# Binder design against bacterioferritin

Target, bacterial bacterioferritin: MRSHPRVTGFLAQALNHEYSAVQQYLTQASLCTLWGLEDWAEGFRHEAREELGHADLLSQRLLLAGMAPGAGSLRPPRPGRDLEEMLCHDTDLEQAAVELYAEAAAMSTRLRDHEAAALFARLHADEEEHLRHLQELRAALAARR

Starting minibinder: MSGKKFDYSGLRSKADVDKLVSDAWKAFLRQLKREGKAGSKALKRRKIYFLRMLRKLLHAQFD

The two are predicted to dock like this:
Amino acid sequence: MRSHPRVTGFLAQALNHEYSAVQQYLTQASLCTLWGLEDWAEGFRHEAREELGHADLLSQRLLLAGMAPGAGSLRPPRPGRDLEEMLCHDTDLEQAAVELYAEAAAMSTRLRDHEAAALFARLHADEEEHLRHLQELRAALAARR
Amino acid sequence: MSGKKFDYSGLRSKADVDKLVSDAWKAFLRQLKREGKAGSKALKRRKIYFLRMLRKLLHAQFD
């Protein structure tokens, strides 16, 4: 049997989120380059590459389910006006990813789609760690003041 | 322990920052070994970038 529609719905939703994250992080990287903050620019490019890797895994899963891996319309990026706001908006973005992947993993488990559940759980763990790193960078930035 | 927030209150120099970052890296590697993930390049890559940025931010306090 092909994947349950609710599971493929989560895959598509997650793909949209990941591409939206890539767009936001690359915009932030470009802004940091313009501001002369080259270490920050490289950091945001790195995060964009990590999220693109997530998009690749989700696309492969959609293709295995017999679906075109279209993300639909991406949300406009919210890059922020300075580093503090950038990290704040990124925290919101990653918190939404954590919640999405937790829900997707739980639903996939209930539907006995163990391969999808494992993928969503892996991505959930990755996004939780990213969220913790963002929170620490925000705390370190605040402590500098 | 893993998951605890960093304590920045005792930092008095760039050397203190370097020790904090080094200790965090060592603790991370021990955690990976305990979890059977010592070979994961992806997890190490994400942590290295984070620790690099953290070090830069905290060093700036002592310019």

All structures and binding outcomes here are computed predictions, not measurements.

1. The starting design is the first reference for comparison. Its Leu57, in helix 2, rests against the target's Trp40, Ala140 and Leu141. Does L57V reduce the binder's affinity? Prediction: No, it leaves it about as is. Valine keeps those partners and also meets the target's Arg144, so a smaller hydrophobic side chain seems sufficient. The reference retains leucine.

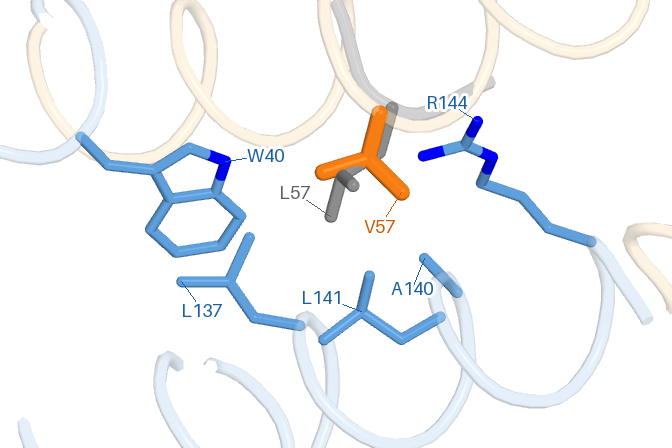
L57V is shown with the old side chain gray, the new one orange, and target residues Trp40, Leu137, Ala140, Leu141 and Arg144 blue. In every panel, a dashed line is a polar contact in that particular model; the description keeps to bonds found in a majority of the models.

2. Ala42, in the binder's helix 2, makes no lasting contact with the target. What is the expected affinity change for A42R? Prediction: A large increase. Arginine forms salt bridges with the target's Glu50 and Asp126, while the binder's Arg45 gives up its bridge to Glu50. Reaching acidic groups that alanine cannot probably outweighs the nearby positive charge of the target's Arg122. This variant becomes the reference.

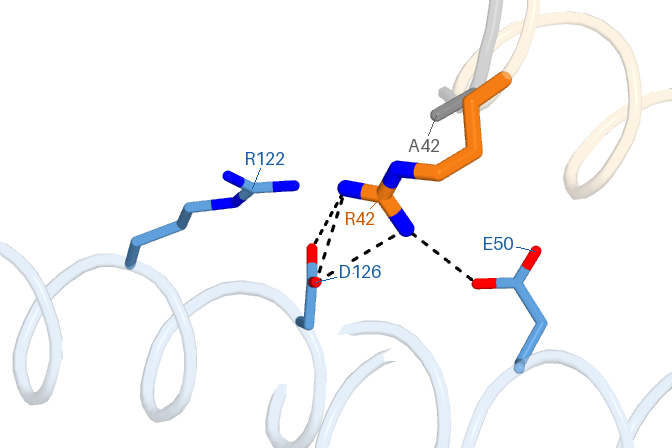
A42R is shown with target residues Glu50, Arg122 and Asp126.

3. Gly3, in a binder loop, only grazes the target's Arg132. Suppose G3S were introduced: what would happen to binding? Prediction: Probably little change at all. Serine finds no consistent partner on the target, which suggests that this position contributes little. The reference stands.

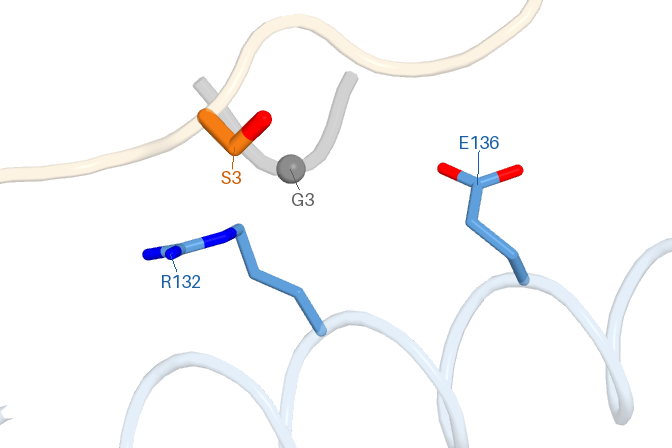
G3S is shown with target residues Arg132 and Glu136.

4. The binder's Lys47, in helix 2, forms a salt bridge with the target's Glu129 and lies against its His133, sharing a hydrogen bond. Is K47L an improvement over the reference? Prediction: No, it is a long step backward. The variant cannot be placed reliably on the target, so its contacts are unknown. Leucine can supply neither the charge nor the side-chain hydrogen bond, a likely cause of the loss. Lys47 stays.

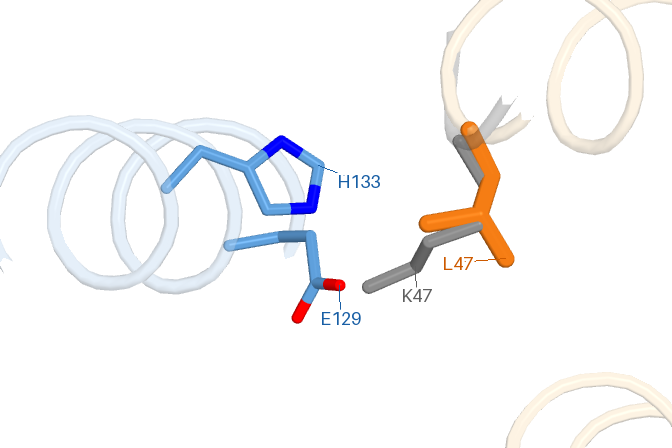
K47L is laid onto the reference pose beside target residues Glu129 and His133.

5. The binder's Tyr49, in helix 2, touches the target's Glu42, Gly43 and His46 and hydrogen-bonds to the backbone at Glu42 and Gly43. Would Y49F hurt the binder's grip? Prediction: No, binding should hold steady. Phenylalanine still meets Glu42 and His46 without those hydrogen bonds, so the hydroxyl appears dispensable. The replacement is not carried forward.

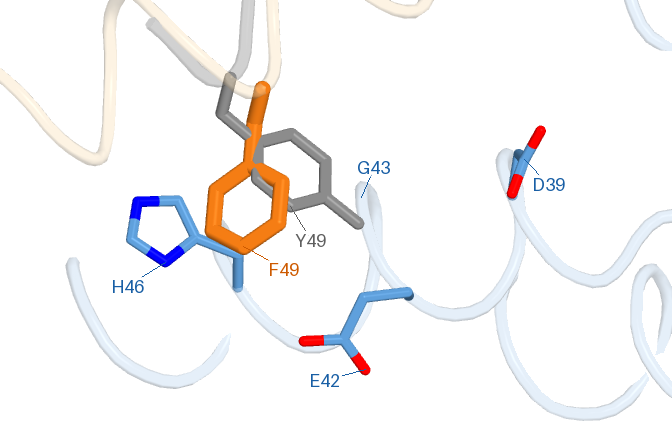
Y49F is shown with target residues Asp39, Glu42, Gly43 and His46.

6. Lys56, in the binder's helix 2, sits against the target's Asp39 and forms a salt bridge with it. Does K56S reduce affinity? Prediction: No, it raises it greatly. Serine touches Asp39 without the bridge. Elsewhere, the binder's Tyr8 gains contact with the target's Ala143, and the binder's Arg46 trades packing against target Asp126 and Glu129 for contact with His46 and a salt bridge to Glu47. A small side chain may let the helix settle more favorably. This variant, carrying A42R and K56S, becomes the reference.

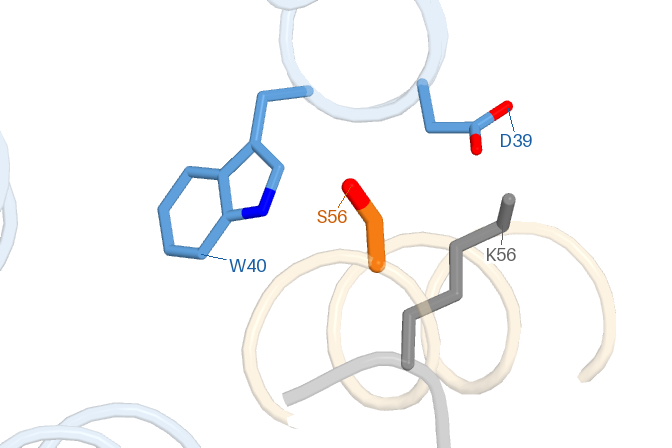
K56S is shown with target residues Asp39 and Trp40.

7. In this reference, the binder's Lys47 still pairs with the target's Glu129 and hydrogen-bonds to its His133. What affinity change is expected for K47F? Prediction: A large decrease. As with leucine, no trustworthy bound arrangement emerges. An aromatic ring seems no more able than an aliphatic chain to stand in for lysine's polar interactions, and lysine remains.

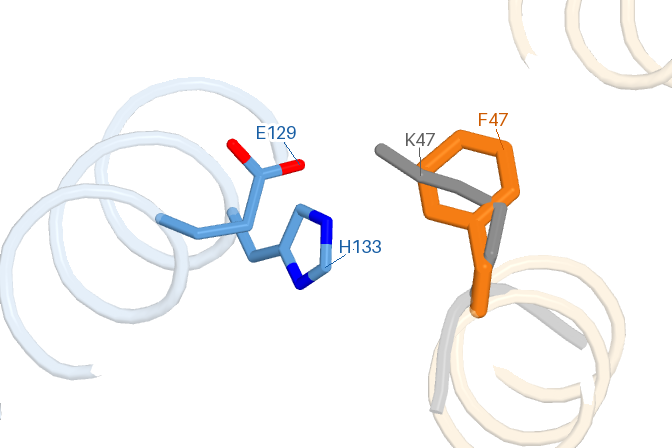
K47F is laid onto the reference pose beside target residues Glu129 and His133.

8. Ser2, in the loop at the binder's N-terminus, has no regular partner on the target. If S2K were introduced, what would happen to binding? Prediction: Probably very little. Lysine finds no partner either, and its charge is presumably too distant to matter. The reference is unchanged.

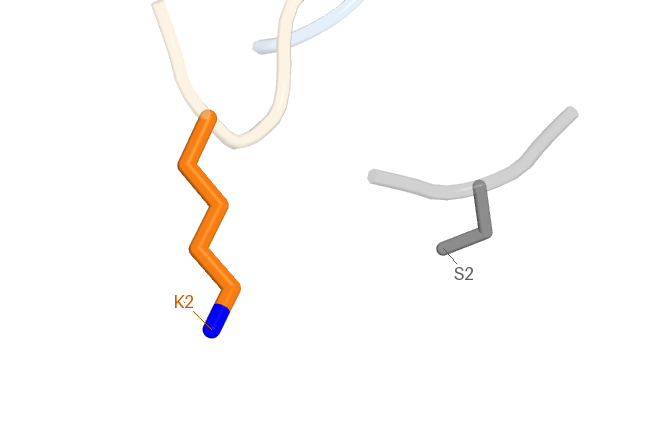
S2K is shown with the old binder laid onto the new pose and no target residue near enough to draw.

9. The binder's Ser56 lies against the target's Asp39. Does S56I improve on the reference? Prediction: No, it is a major setback. Isoleucine still touches Asp39, but the binder's Arg46 loses its contacts with target His46 and Glu47, and the binder's Met53 loses a backbone hydrogen bond to target Trp40. Since lysine also fares much worse than serine, bulk here may disturb how the helix sits. Ser56 is kept.

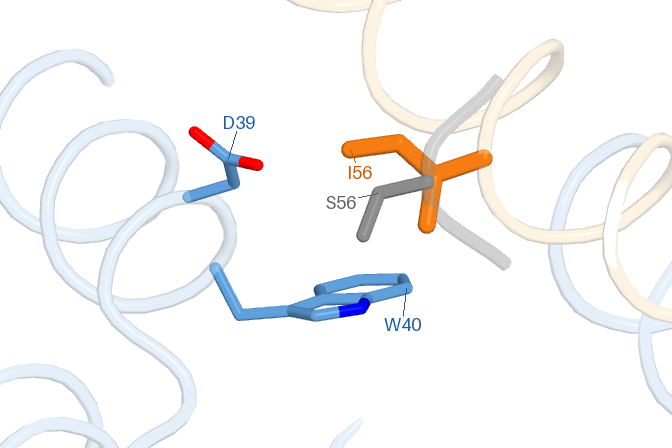
S56I is shown with target residues Asp39 and Trp40.

10. Gln61, near the end of the binder's helix 2, leans on the target's Arg144. Would Q61R weaken the binder's hold? Prediction: No, binding should stay level. Arginine keeps the contact, although the backbone of the binder's Leu57 loses a hydrogen bond to Arg144. Flexible side chains at the edge of an interface may be able to keep like charges apart. The reference retains glutamine.

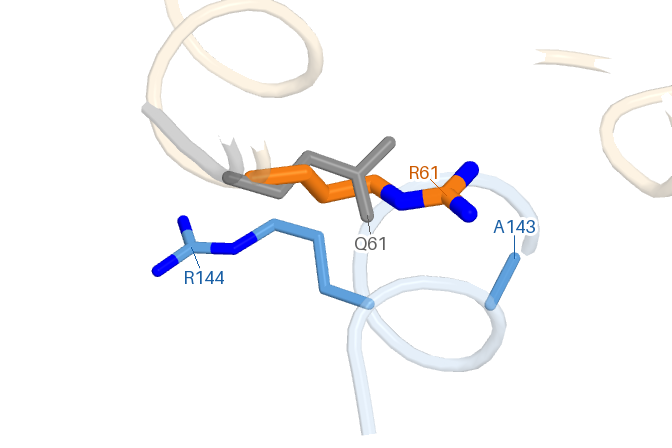
Q61R is shown with target residues Ala143 and Arg144.

11. The binder's Arg46, in helix 2, touches the target's His46 and His130, forms salt bridges with its Glu47 and Asp126, and hydrogen-bonds to the Asp126 backbone. Does R46N reduce affinity? Prediction: No, it leaves it roughly as is. Asparagine exchanges that whole network for a hydrogen bond to the target's His46. A neutral polar group apparently suffices, though the contacts alone do not explain why so much can be spared. Arg46 stays.

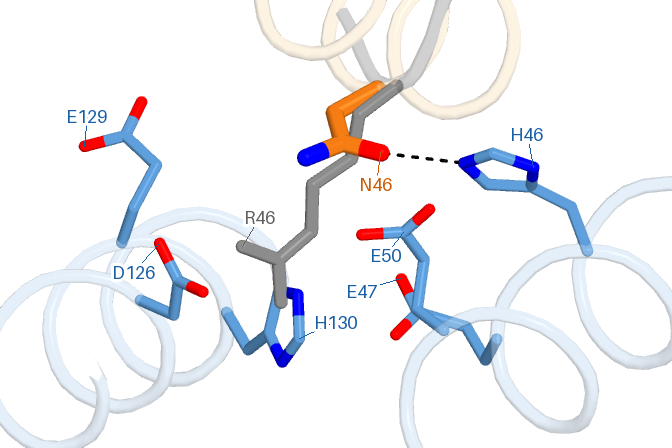
R46N is shown with target residues His46, Glu47, Asp126 and His130.

12. Phe6, in a binder loop, rests on the target's Glu136. What is the expected affinity change for F6L? Prediction: None to speak of. Leucine keeps that contact and adds a hydrogen bond from its own backbone to Glu136, suggesting that the ring is not essential. The reference stands.

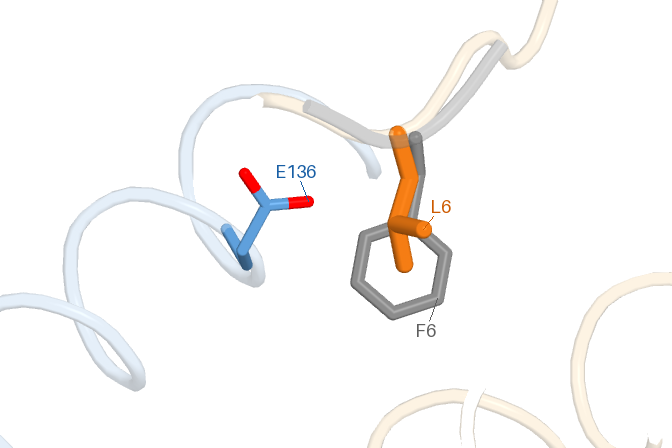
F6L is shown with target residue Glu136.

13. The binder's Tyr49 now lies across the target's Glu42, Gly43 and His46. Suppose Y49S were introduced: how would binding respond? Prediction: It would probably change little. Serine touches only His46, and the binder's Arg45 loses contact with that histidine. Together with Y49F, this suggests that neither tyrosine's hydroxyl nor its ring contributes much. The replacement is not kept.

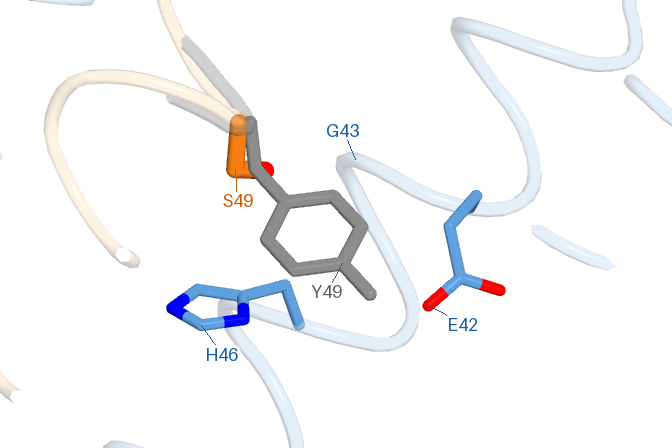
Y49S is shown with target residues Glu42, Gly43 and His46.

14. The binder's Arg46 bridges the target's Glu47 and Asp126 while touching its His46 and His130. Is R46M an improvement over the reference? Prediction: No, it is a step backward. Methionine settles against the target's Glu129, His130 and His133 with no salt bridge or hydrogen bond. Packing alone seems a poor substitute for the polar bonds that arginine or asparagine makes. The reference is unchanged.

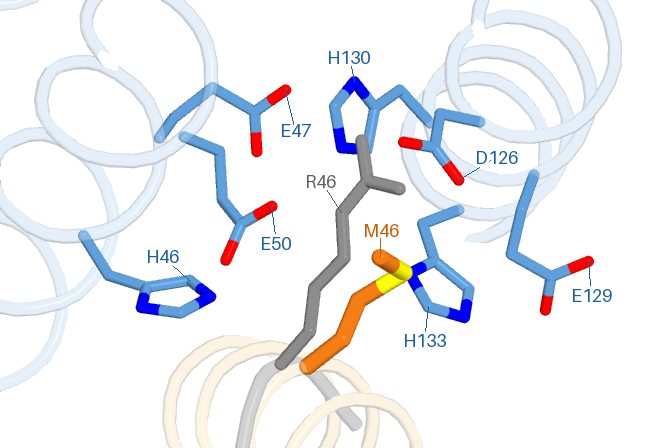
R46M is shown with target residues His46, Glu47, Asp126, Glu129, His130 and His133.

15. The binder's Gln61 offers a neutral side chain to the target's Arg144. Would Q61D hurt the binder's grip? Prediction: No, binding should hold steady. Aspartate adds a salt bridge to Arg144, while the binder's Leu57 loses its backbone hydrogen bond to that residue. Neutral, positive and negative side chains fare alike, so charge seems unimportant here. Gln61 remains.

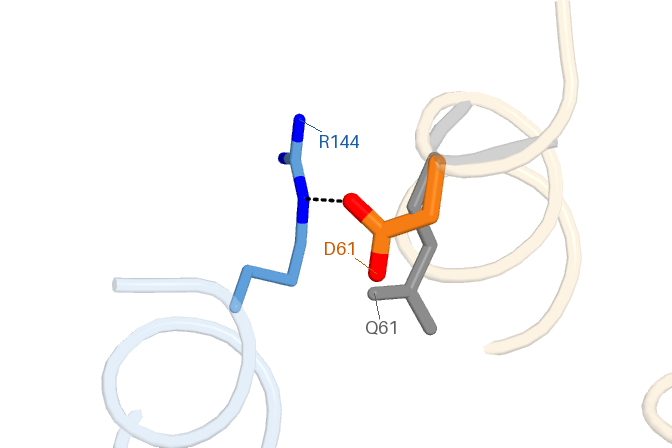
Q61D is shown with target residue Arg144.

16. The binder's Arg46 pairs its positive charge with the target's Glu47 and Asp126. Does R46D reduce affinity? Prediction: Yes, it reduces it sharply. Aspartate hydrogen-bonds to the target's His46 but sits near the target's Glu50, against which the binder's Arg42 no longer packs. Asparagine is similar in size, bonds to the same histidine and is tolerated, so charge repulsion is the likely cause. The reference keeps arginine.

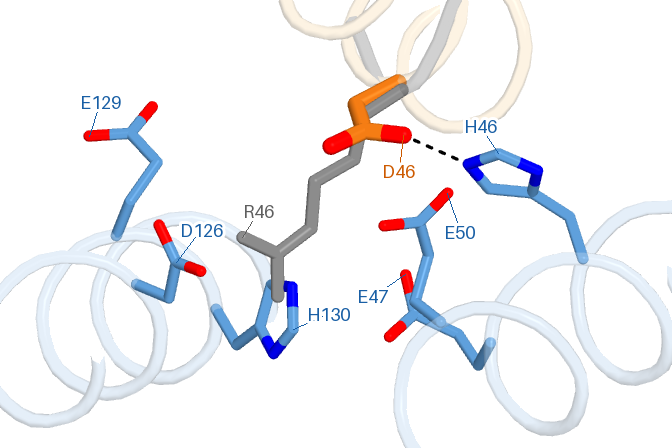
R46D is shown with target residues His46, Glu47, Glu50 and Asp126.

The best design overall carries A42R and K56S and is predicted to bind far better than the start.

Final sequence: MSGKKFDYSGLRSKADVDKLVSDAWKAFLRQLKREGKAGSKRLKRRKIYFLRMLRSLLHAQFD

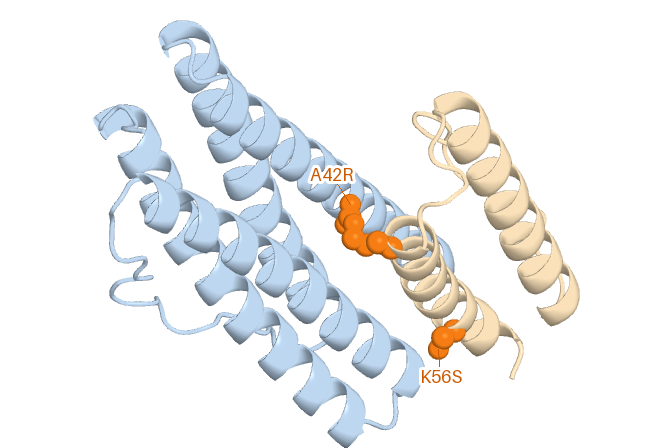
The final complex is shown with the target pale blue, the binder pale orange, and the side chains changed by A42R and K56S as orange spheres.

The predictions favor a binder helix that brings positive charge to the target's acidic helical surface: arginine at binder position 42 for target Glu50 and Asp126, and lysine at 47 for target Glu129 and His133. Binder position 46 suits arginine or neutral, polar asparagine, while 56, beside target Asp39, does best with a small serine.

In the modelled complex, the binder's Phe50, Met53, Leu54, Leu57 and Leu58 cover a hydrophobic patch around target Trp40, Leu137, Ala140 and Leu141, and the binder's Tyr8 hydrogen-bonds to target Glu136. Of these binder residues only Leu57 is varied, so their importance is inferred from contacts. Binder positions 2, 3, 6, 49, 57 and 61 tolerate the replacements tried.

The predictions argue against hydrophobic replacements at binder positions 46 and 47, negative charge at 46, and bulk at 56. They also favor judging each salt bridge in its setting, since adding one can change little and losing one can accompany a large gain.